# Mutating a minibinder against the GTP-binding protein HSR1

The target is the GTP-binding protein HSR1 from Bacillota: MKEAIVIGRPNVGKTLLTINLAEFLGQRRVEVMFRPRDGAAYTRIYSIAQARADLVAETPHRTRCLQSLVLSVPRGKGVRKVVVTDTTGLCDEIHPSSAVRRAMADTIRSVARAVIILHVVDPLQPLSGVDLDILRFGQTQEGYALVANMMDLPGRAERLPELVRAARPAPVLAVSALKRTGLGEVRAFLRRHL

The starting design is a 92-residue minibinder: NKKKLPPSKKKEFEEELEDLRKEEIEKAKKSGASVDKLILQHDVKAHAIAIRYILYLRPENYELTDKNIEELVQIFYDMLDKYEKELKKIRS

Modelled complex:
Amino acid sequence: MKEAIVIGRPNVGKTLLTINLAEFLGQRRVEVMFRPRDGAAYTRIYSIAQARADLVAETPHRTRCLQSLVLSVPRGKGVRKVVVTDTTGLCDEIHPSSAVRRAMADTIRSVARAVIILHVVDPLQPLSGVDLDILRFGQTQEGYALVANMMDLPGRAERLPELVRAARPAPVLAVSALKRTGLGEVRAFLRRHL
Amino acid sequence: NKKKLPPSKKKEFEEELEDLRKEEIEKAKKSGASVDKLILQHDVKAHAIAIRYILYLRPENYELTDKNIEELVQIFYDMLDKYEKELKKIRS
């Protein structure tokens, strides 16, 4: 099974984007894998509504485990399954622990295996040092796209040309996870690289 | 037709993390921040380096087998531990 990773700072809408992309692709349920602090990885199946209710209300201070969702991307007469790993951010107020370090290691494994990287940003937030590092190397890669989320909100459209210039030659995919706009371009990107 | 990952690429990764560790130790000598905060700050930066390094390897079309990935993960773990031990020694 091919792997994709969704990366970005906390609260840029990564989880909602991934769930709503699954819905856009025609899924009614999503398979979500959790890697808890003190236990073995496990899988739960959510309806789209349940996934939104249970998974999207994450706060920056949560110690939530790494989450992976399975997407079924239509290709021709069949589907291609892709594991999309959401890199939830670390909580600033939590003691470093083996669970936090394990989540970091799991993200490293996912990036190493991923053929597709969706780097999600909010266009109103300046690219941070980590975002810039990811962008610099992503600009030379097949399968990397910068995803400009929250395009339904004020101010973002005005920042998009600057972001496109900064990302060149990497594609910038303008979306609203909340309003489910622009997801066709993400689907097209996934199809090209699966 | 991926290239095998040569030992020199693992060494480059290790050297980048070592450079970070040295920089963060020097900062820690001058900082009033708590041990836990300093460890988290270092670990987040080391994590970013690890992600960036993996992304660097992809354009070179290197084969990232499970074995090679686990070796890179182990280098990452070792450097986190080394920083934490060195920091605690300074702050003891």

The site centres on a target helix that presents hydrophobic Met104, Ile108, Val111 and Ala112 beside positively charged Arg101, Arg109 and Arg113. Nearby lie a target loop around Pro96 and another helix carrying Asp133, Ile134 and Phe137. The binder meets this surface mainly with its second and third helices.

All structures and binding outcomes here are computed, and none is measured. Each variant is built on the baseline, the best design so far.

## R52S + E70H + F76I

What effect does R52S + E70H + F76I have on binding?

Predicted binding suffers, and the starting design remains the baseline. In it, the binder's Arg52 and Glu70 form salt bridges with target Asp133 and Arg109 respectively, while its Phe76 rests on target Met104 and Ile108. The variant cannot be placed reliably, so its contacts are unknown. Giving up charge pairing and an aromatic surface together is a plausible cause.

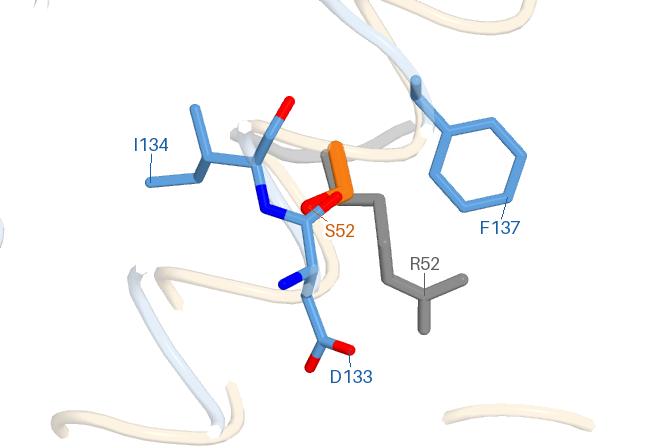
R52S is shown near target Asp133, Ile134 and Phe137, with the old side chain gray, the new one orange and target residues blue. Dashes in these pictures mark polar contacts in a single prediction; the text counts only contacts that most of the models share.

## L55W + R58Y + P59Y

Could L55W + R58Y + P59Y give the binder a tighter hold?

No, the predicted hold is looser, and the baseline stays. Late in the binder's second helix, Leu55 lies against target Val111, Ile117 and Ile134, Arg58 hydrogen-bonds to the target backbone and Gln141, and Pro59 touches that same glutamine. No dependable pose emerges for the variant. The rings may crowd this area, and tyrosine may be unable to reproduce arginine's hydrogen bonds.

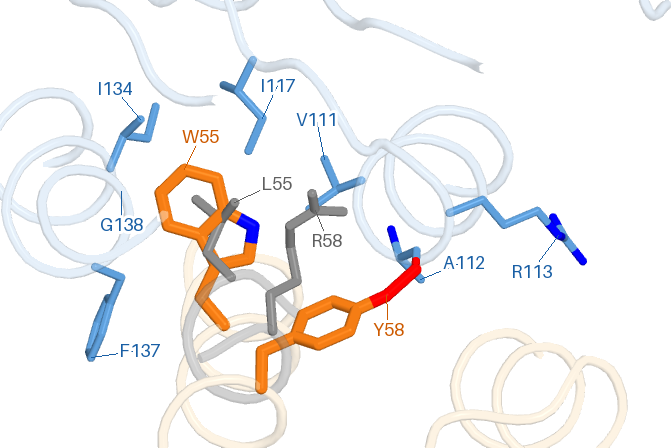
L55W and R58Y are shown with target residues including Val111, Ile117, Ile134 and Phe137.

## I39F + I54F

Does I39F + I54F help or harm binding?

It harms predicted binding and is dropped. On the binder's second helix, Ile39 meets target Pro96 and Ile54 meets target Val111 and Ala112. Phenylalanine may be too bulky at either spot, but the variant's placement is too uncertain to tell.

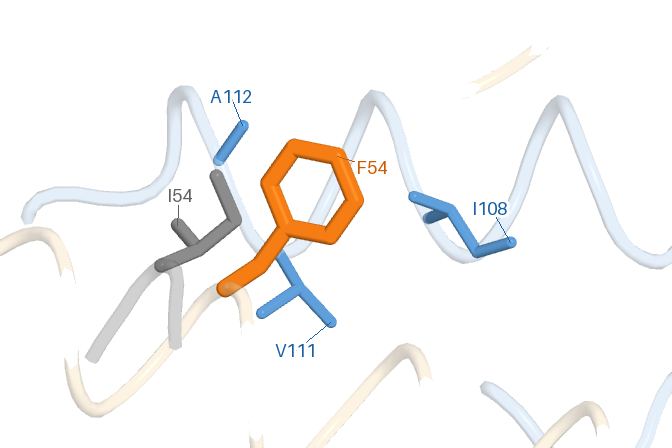
I54F is shown beside target Ile108, Val111 and Ala112.

## L40H + I54V

Relative to the baseline, is L40H + I54V a tighter or a looser binder?

It is predicted to be tighter and becomes the baseline. Binder Val54 keeps isoleucine's contacts with target Val111 and Ala112. Binder His40 only grazes target Cys91 and Ile94, whereas leucine rested on Asp92. Binder Ile51 gains target Thr107 and Ile108, although Arg52 and Leu55 on the same helix lose some contacts. The helix may settle more comfortably, but neither mutation can be credited alone.

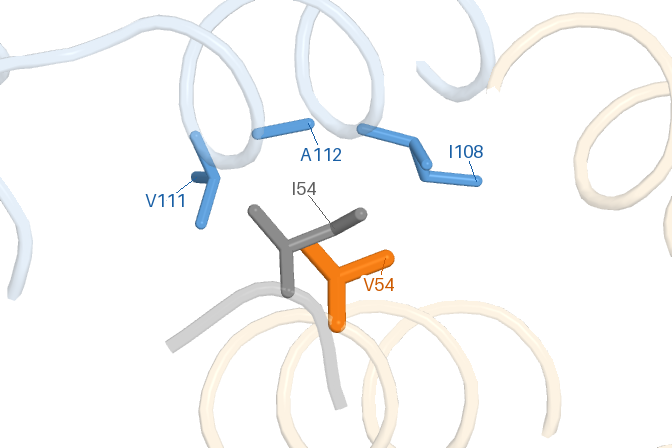
I54V is shown beside target Ile108, Val111 and Ala112.

## L55M + V73M

How does L55M + V73M affect binding?

Computed binding suffers, so the baseline is unchanged. Binder Met55 keeps leucine's partners and adds target Ile117. On the binder's third helix, Met73 adds target Ala105 to valine's contacts with Ile108 and Arg109. However, binder Ile69 loses target Arg113, and binder Tyr77 loses target Ala105. These mixed changes do not clearly explain the result.

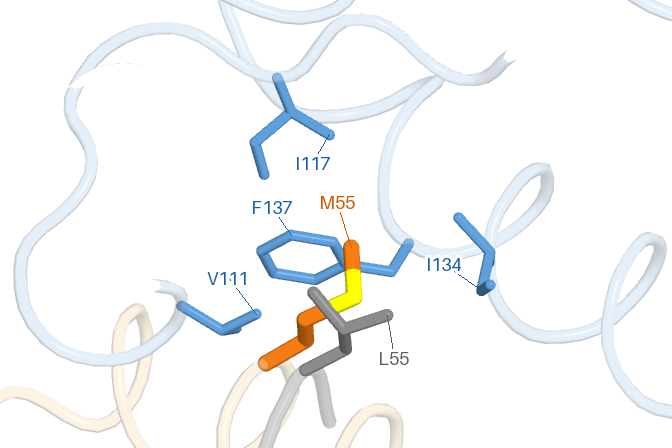
L55M is shown among target Val111, Ile117, Ile134 and Phe137.

## F76Y + E84D

Could F76Y + E84D tighten the binder's hold?

No, the modelled hold loosens, and neither mutation is kept. Binder Tyr76 retains target Ile108 but loses Met104, while binder Asp84 preserves the salt bridge to target Arg101. A hydroxyl may be unwelcome on this hydrophobic patch, though the shorter acid could also matter. A new hydrogen bond from binder His40 to the backbone of target Glu93 does not make up the difference.

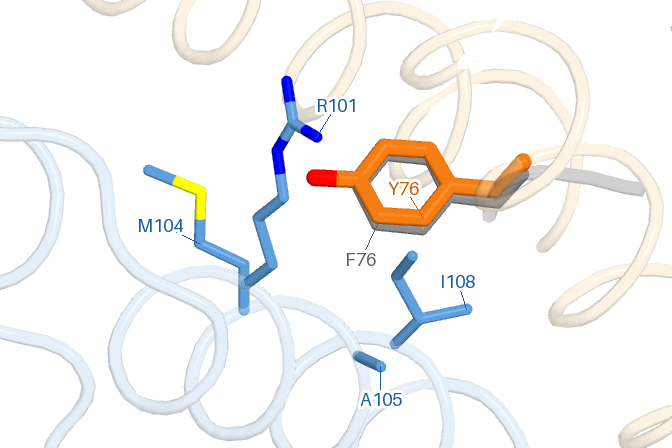
F76Y is shown with target Arg101, Met104, Ala105 and Ile108.

## R52K + P59M + V73M

Put plainly, does R52K + P59M + V73M help or harm?

It helps predicted binding greatly, and all three mutations join the baseline. Binder Met73 again reaches target Ala105, and binder Met59 takes over proline's contact with target Phe137. Binder Lys52 still touches target Asp133, though without arginine's salt bridge. Elsewhere, binder Phe76 gains target Ala105, and the backbone of binder Leu80 hydrogen-bonds to target Arg101.

Better seating of the third helix is a possible reason. Yet V73M also appears in the unsuccessful pairing with L55M, so its extra reach alone does not ensure a gain.

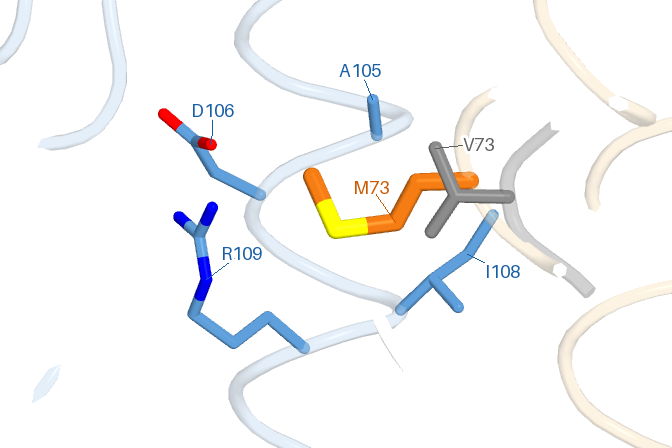
V73M is shown with target Ala105, Asp106, Ile108 and Arg109.

## K37I + I69T + F76N

Does K37I + I69T + F76N bind more tightly or more loosely than the baseline?

It is predicted to bind far more loosely and is discarded. Binder Ile69 spans target Arg109, Ala112 and Arg113, but threonine keeps only Arg109. Binder Asn76 keeps target Ile108 and loses Met104 and Ala105. Binder Ile37 gives up lysine's faint contact with target Ile94. The likeliest cost is that small polar residues leave the target helix poorly covered.

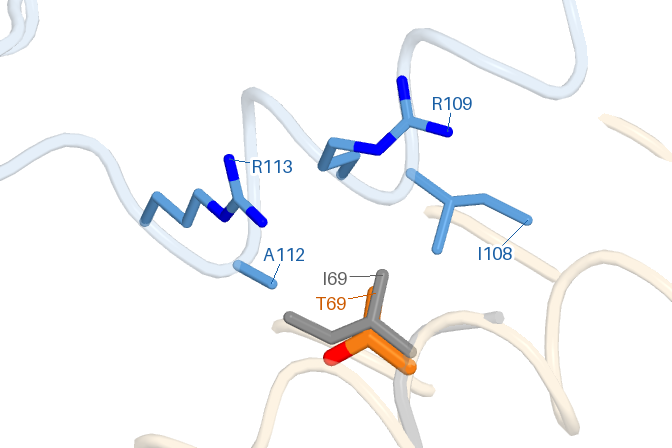
I69T is shown with target Ile108, Arg109, Ala112 and Arg113.

## L55V + Y77F

What does L55V + Y77F do to binding?

Predicted binding suffers badly, and the baseline stands. Binder Leu55 touches target Val111, Asp133, Ile134 and Phe137, whereas the shorter valine reaches only Phe137. Without its hydroxyl, binder residue 77 loses target Arg37 and Arg102 but keeps Arg101 and Ala105. Lost reach probably matters, though the two effects cannot be separated.

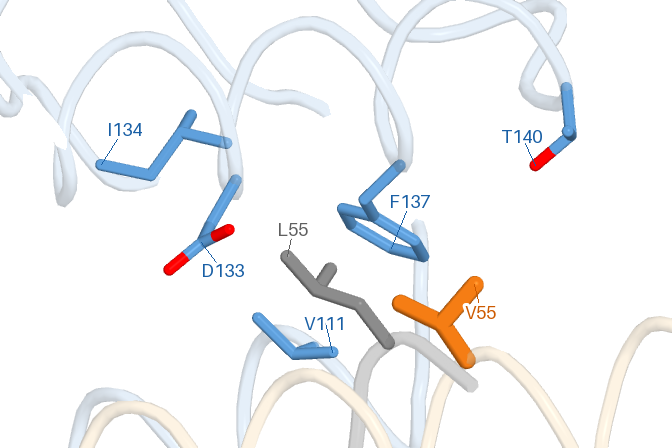
L55V is shown with target Val111, Asp133, Ile134, Phe137 and Thr140.

## L55M + Y77Q + L80A

Might L55M + Y77Q + L80A give a tighter hold on the target?

Yes, the computed hold is tighter, and this variant becomes the baseline. Binder Met55 keeps target Asp133, Ile134 and Phe137 but loses Val111. Binder Gln77 touches only target Ala105, and binder Ala80 stays on target Arg101 without the backbone hydrogen bond.

The new contacts are elsewhere: binder Lys52 forms a salt bridge with target Asp133, and binder His47 and Arg58 hydrogen-bond to target Thr107 and Gln141 respectively. These may outweigh the lost packing. Since tyrosine is dispensable here, valine looks the likelier problem in L55V + Y77F.

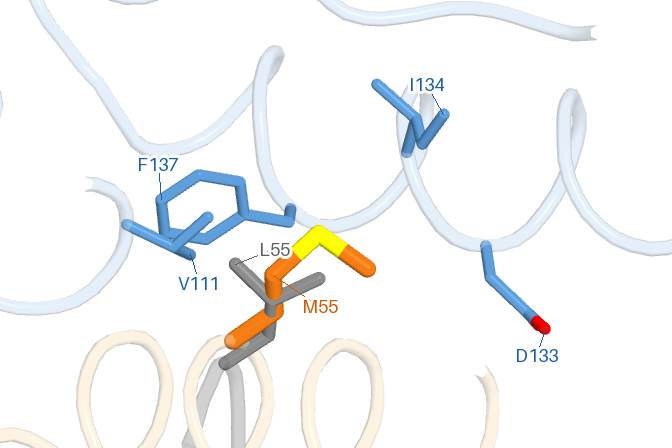
L55M is shown with target Val111, Asp133, Ile134 and Phe137.

## H40M + I69F

Is H40M + I69F helpful or harmful to binding?

It is predicted to be harmful and is not kept. Binder Met40 settles against target Ile94, Pro96 and Val100, whereas histidine only brushed the loop. Binder Phe69 gains target Ile108 but loses Arg113. The binder's Leu64, Met73 and Phe76 also lose contacts with the target helix, suggesting that the ring disturbs its neighbours' fit.

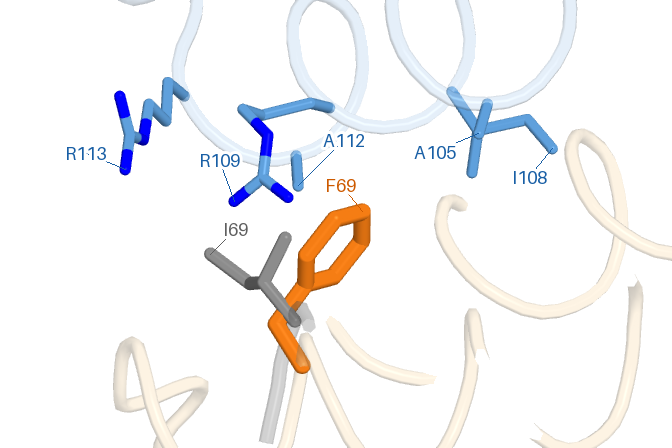
I69F is shown with target Ala105, Ile108, Arg109, Ala112 and Arg113.

## M55R + R58M + Q77E

Compared with the baseline, is M55R + R58M + Q77E tighter or looser?

It is modelled as much looser, so the baseline stays. Binder Met58 cannot make arginine's hydrogen bonds to target Gln141 and the backbone of target Val111 and Ala114. Binder Arg55 brings a charge against hydrophobic target Val111, Ile134 and Phe137. Together these probably cost more than the new salt bridge from binder Glu77 to target Arg102 returns.

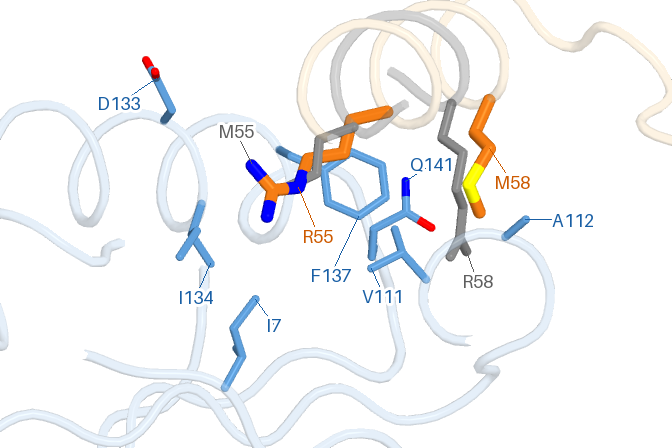
M55R and R58M are shown with target residues including Val111, Ala112, Ile134, Phe137 and Gln141.

## I69R + M73I

How does binding respond to I69R + M73I?

Predicted binding suffers greatly, and both mutations are dropped. Binder Arg69 loses target Arg109 and sits close to target Arg113, where like charges probably repel. Binder Ile73 keeps methionine's partners, which makes the arginine the stronger suspect. Farther away, binder Asp36 and Ile39 come off target Pro96.

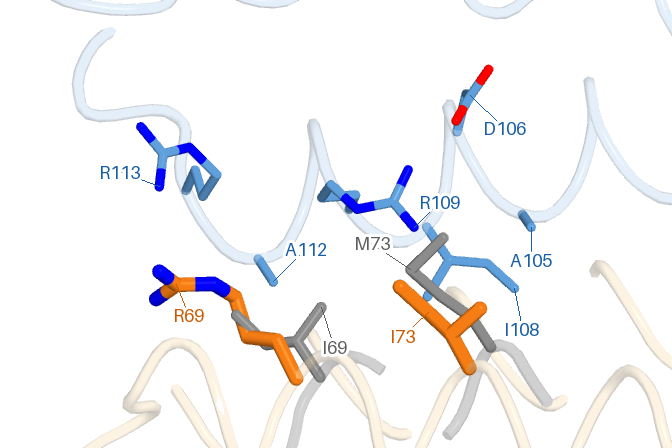
M73I and I69R are shown with target residues including Ala105, Ile108, Arg109 and Arg113.

## M55F + M73V

Could M55F + M73V strengthen the binder's hold?

No, a looser hold is predicted, and the baseline keeps both methionines. Binder Phe55 trades target Asp133 for Val111, while binder Val73 touches the same residues as before. Packing grows around target Thr107 and Ile108, but binder Asp36 and Ile39 lose target Pro96, and the aspartate's hydrogen bond to target His95 disappears. The stiffer side chains may shift the binder away from that loop.

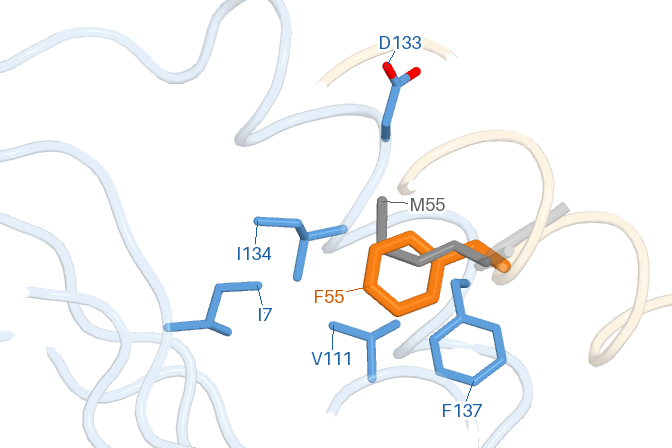
M55F is shown with target Ile7, Val111, Asp133, Ile134 and Phe137.

## D36E + K52E

Does D36E + K52E help binding or harm it?

It harms computed binding severely and is rejected. Binder Glu52 replaces a salt bridge to target Asp133 with a likely repulsion between acids. Binder Glu36 keeps aspartate's charge but loses the hydrogen bond to target His95 and the contact with target Pro96, merely skimming Ile94. Both changes may contribute.

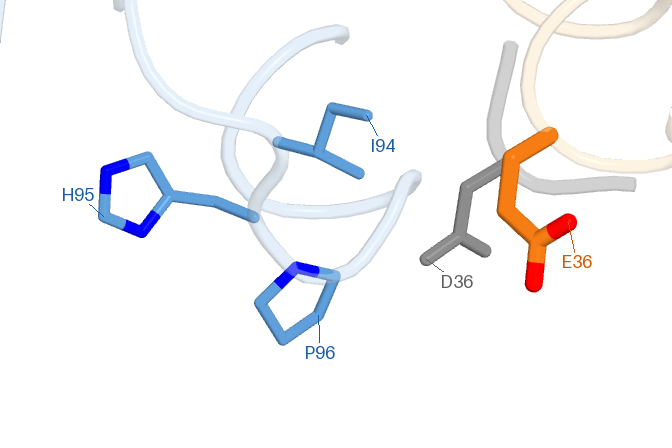
D36E is shown beside target Ile94, His95 and Pro96.

## D36V + I69W + M73E

Against the baseline, is D36V + I69W + M73E a tighter or a looser binder?

It is predicted to be far looser, leaving the baseline in place. Binder Val36 touches target Pro96 but cannot hydrogen-bond to His95 through its side chain. Binder Trp69 keeps only target Ala112, and binder Glu73 only target Ala105. Binder Asp66 gains a salt bridge to target Arg109, apparently too little to offset these losses.

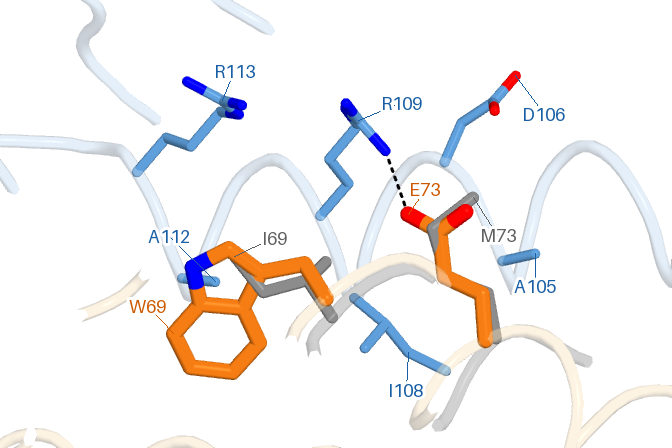
M73E and I69W are shown with target residues including Ala105, Ile108, Arg109 and Ala112.

## The resulting design

The best design overall carries L40H + R52K + I54V + L55M + P59M + V73M + Y77Q + L80A and is predicted, with a confidently modelled interface, to bind far better than the start.

Its sequence is: NKKKLPPSKKKEFEEELEDLRKEEIEKAKKSGASVDKLIHQHDVKAHAIAIKYVMYLRMENYELTDKNIEELMQIFQDMADKYEKELKKIRS

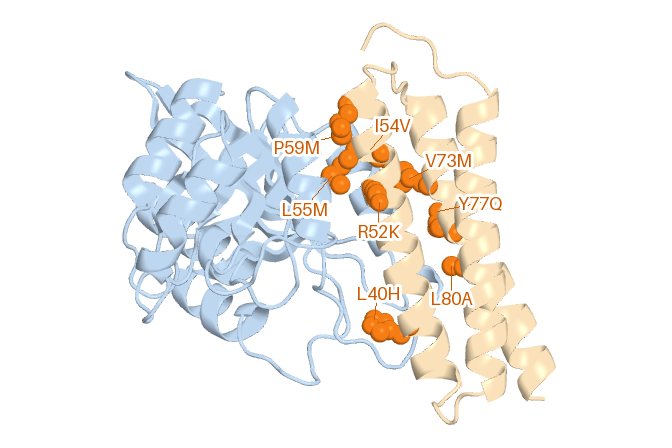
The final complex is shown with the target pale blue, the binder pale orange and the side chains that differ from the start as orange spheres.

## What does this target want from a binder?

The predictions favor hydrophobic cover along the target helix from Met104 to Ala112, supplied by binder Ile51, Val54, Ile69, Met73 and Phe76. Beside target Ile134 and Phe137, they favor methionine or leucine at binder position 55, with binder Met59 also on Phe137.

Around this core, they favor matched polar partners. Binder Asp43, Asp81 and Glu84 pair with target Arg101, binder Asp66 with target Arg113, and binder Lys52 with target Asp133. Hydrogen bonds link binder Asp36 to target His95, binder His47 to target Met104 and Thr107, and binder Arg58 to the target backbone and Gln141.

The predictions disfavor like charges near target Asp133 or Arg113, polar replacements at binder positions 69, 73 and 76, valine or arginine at 55, and new aromatic rings at 54, 55 or 69. Because every variant combines mutations, these preferences are inferences that depend on context: L55M and V73M lose as a pair, yet both belong to the best predicted design.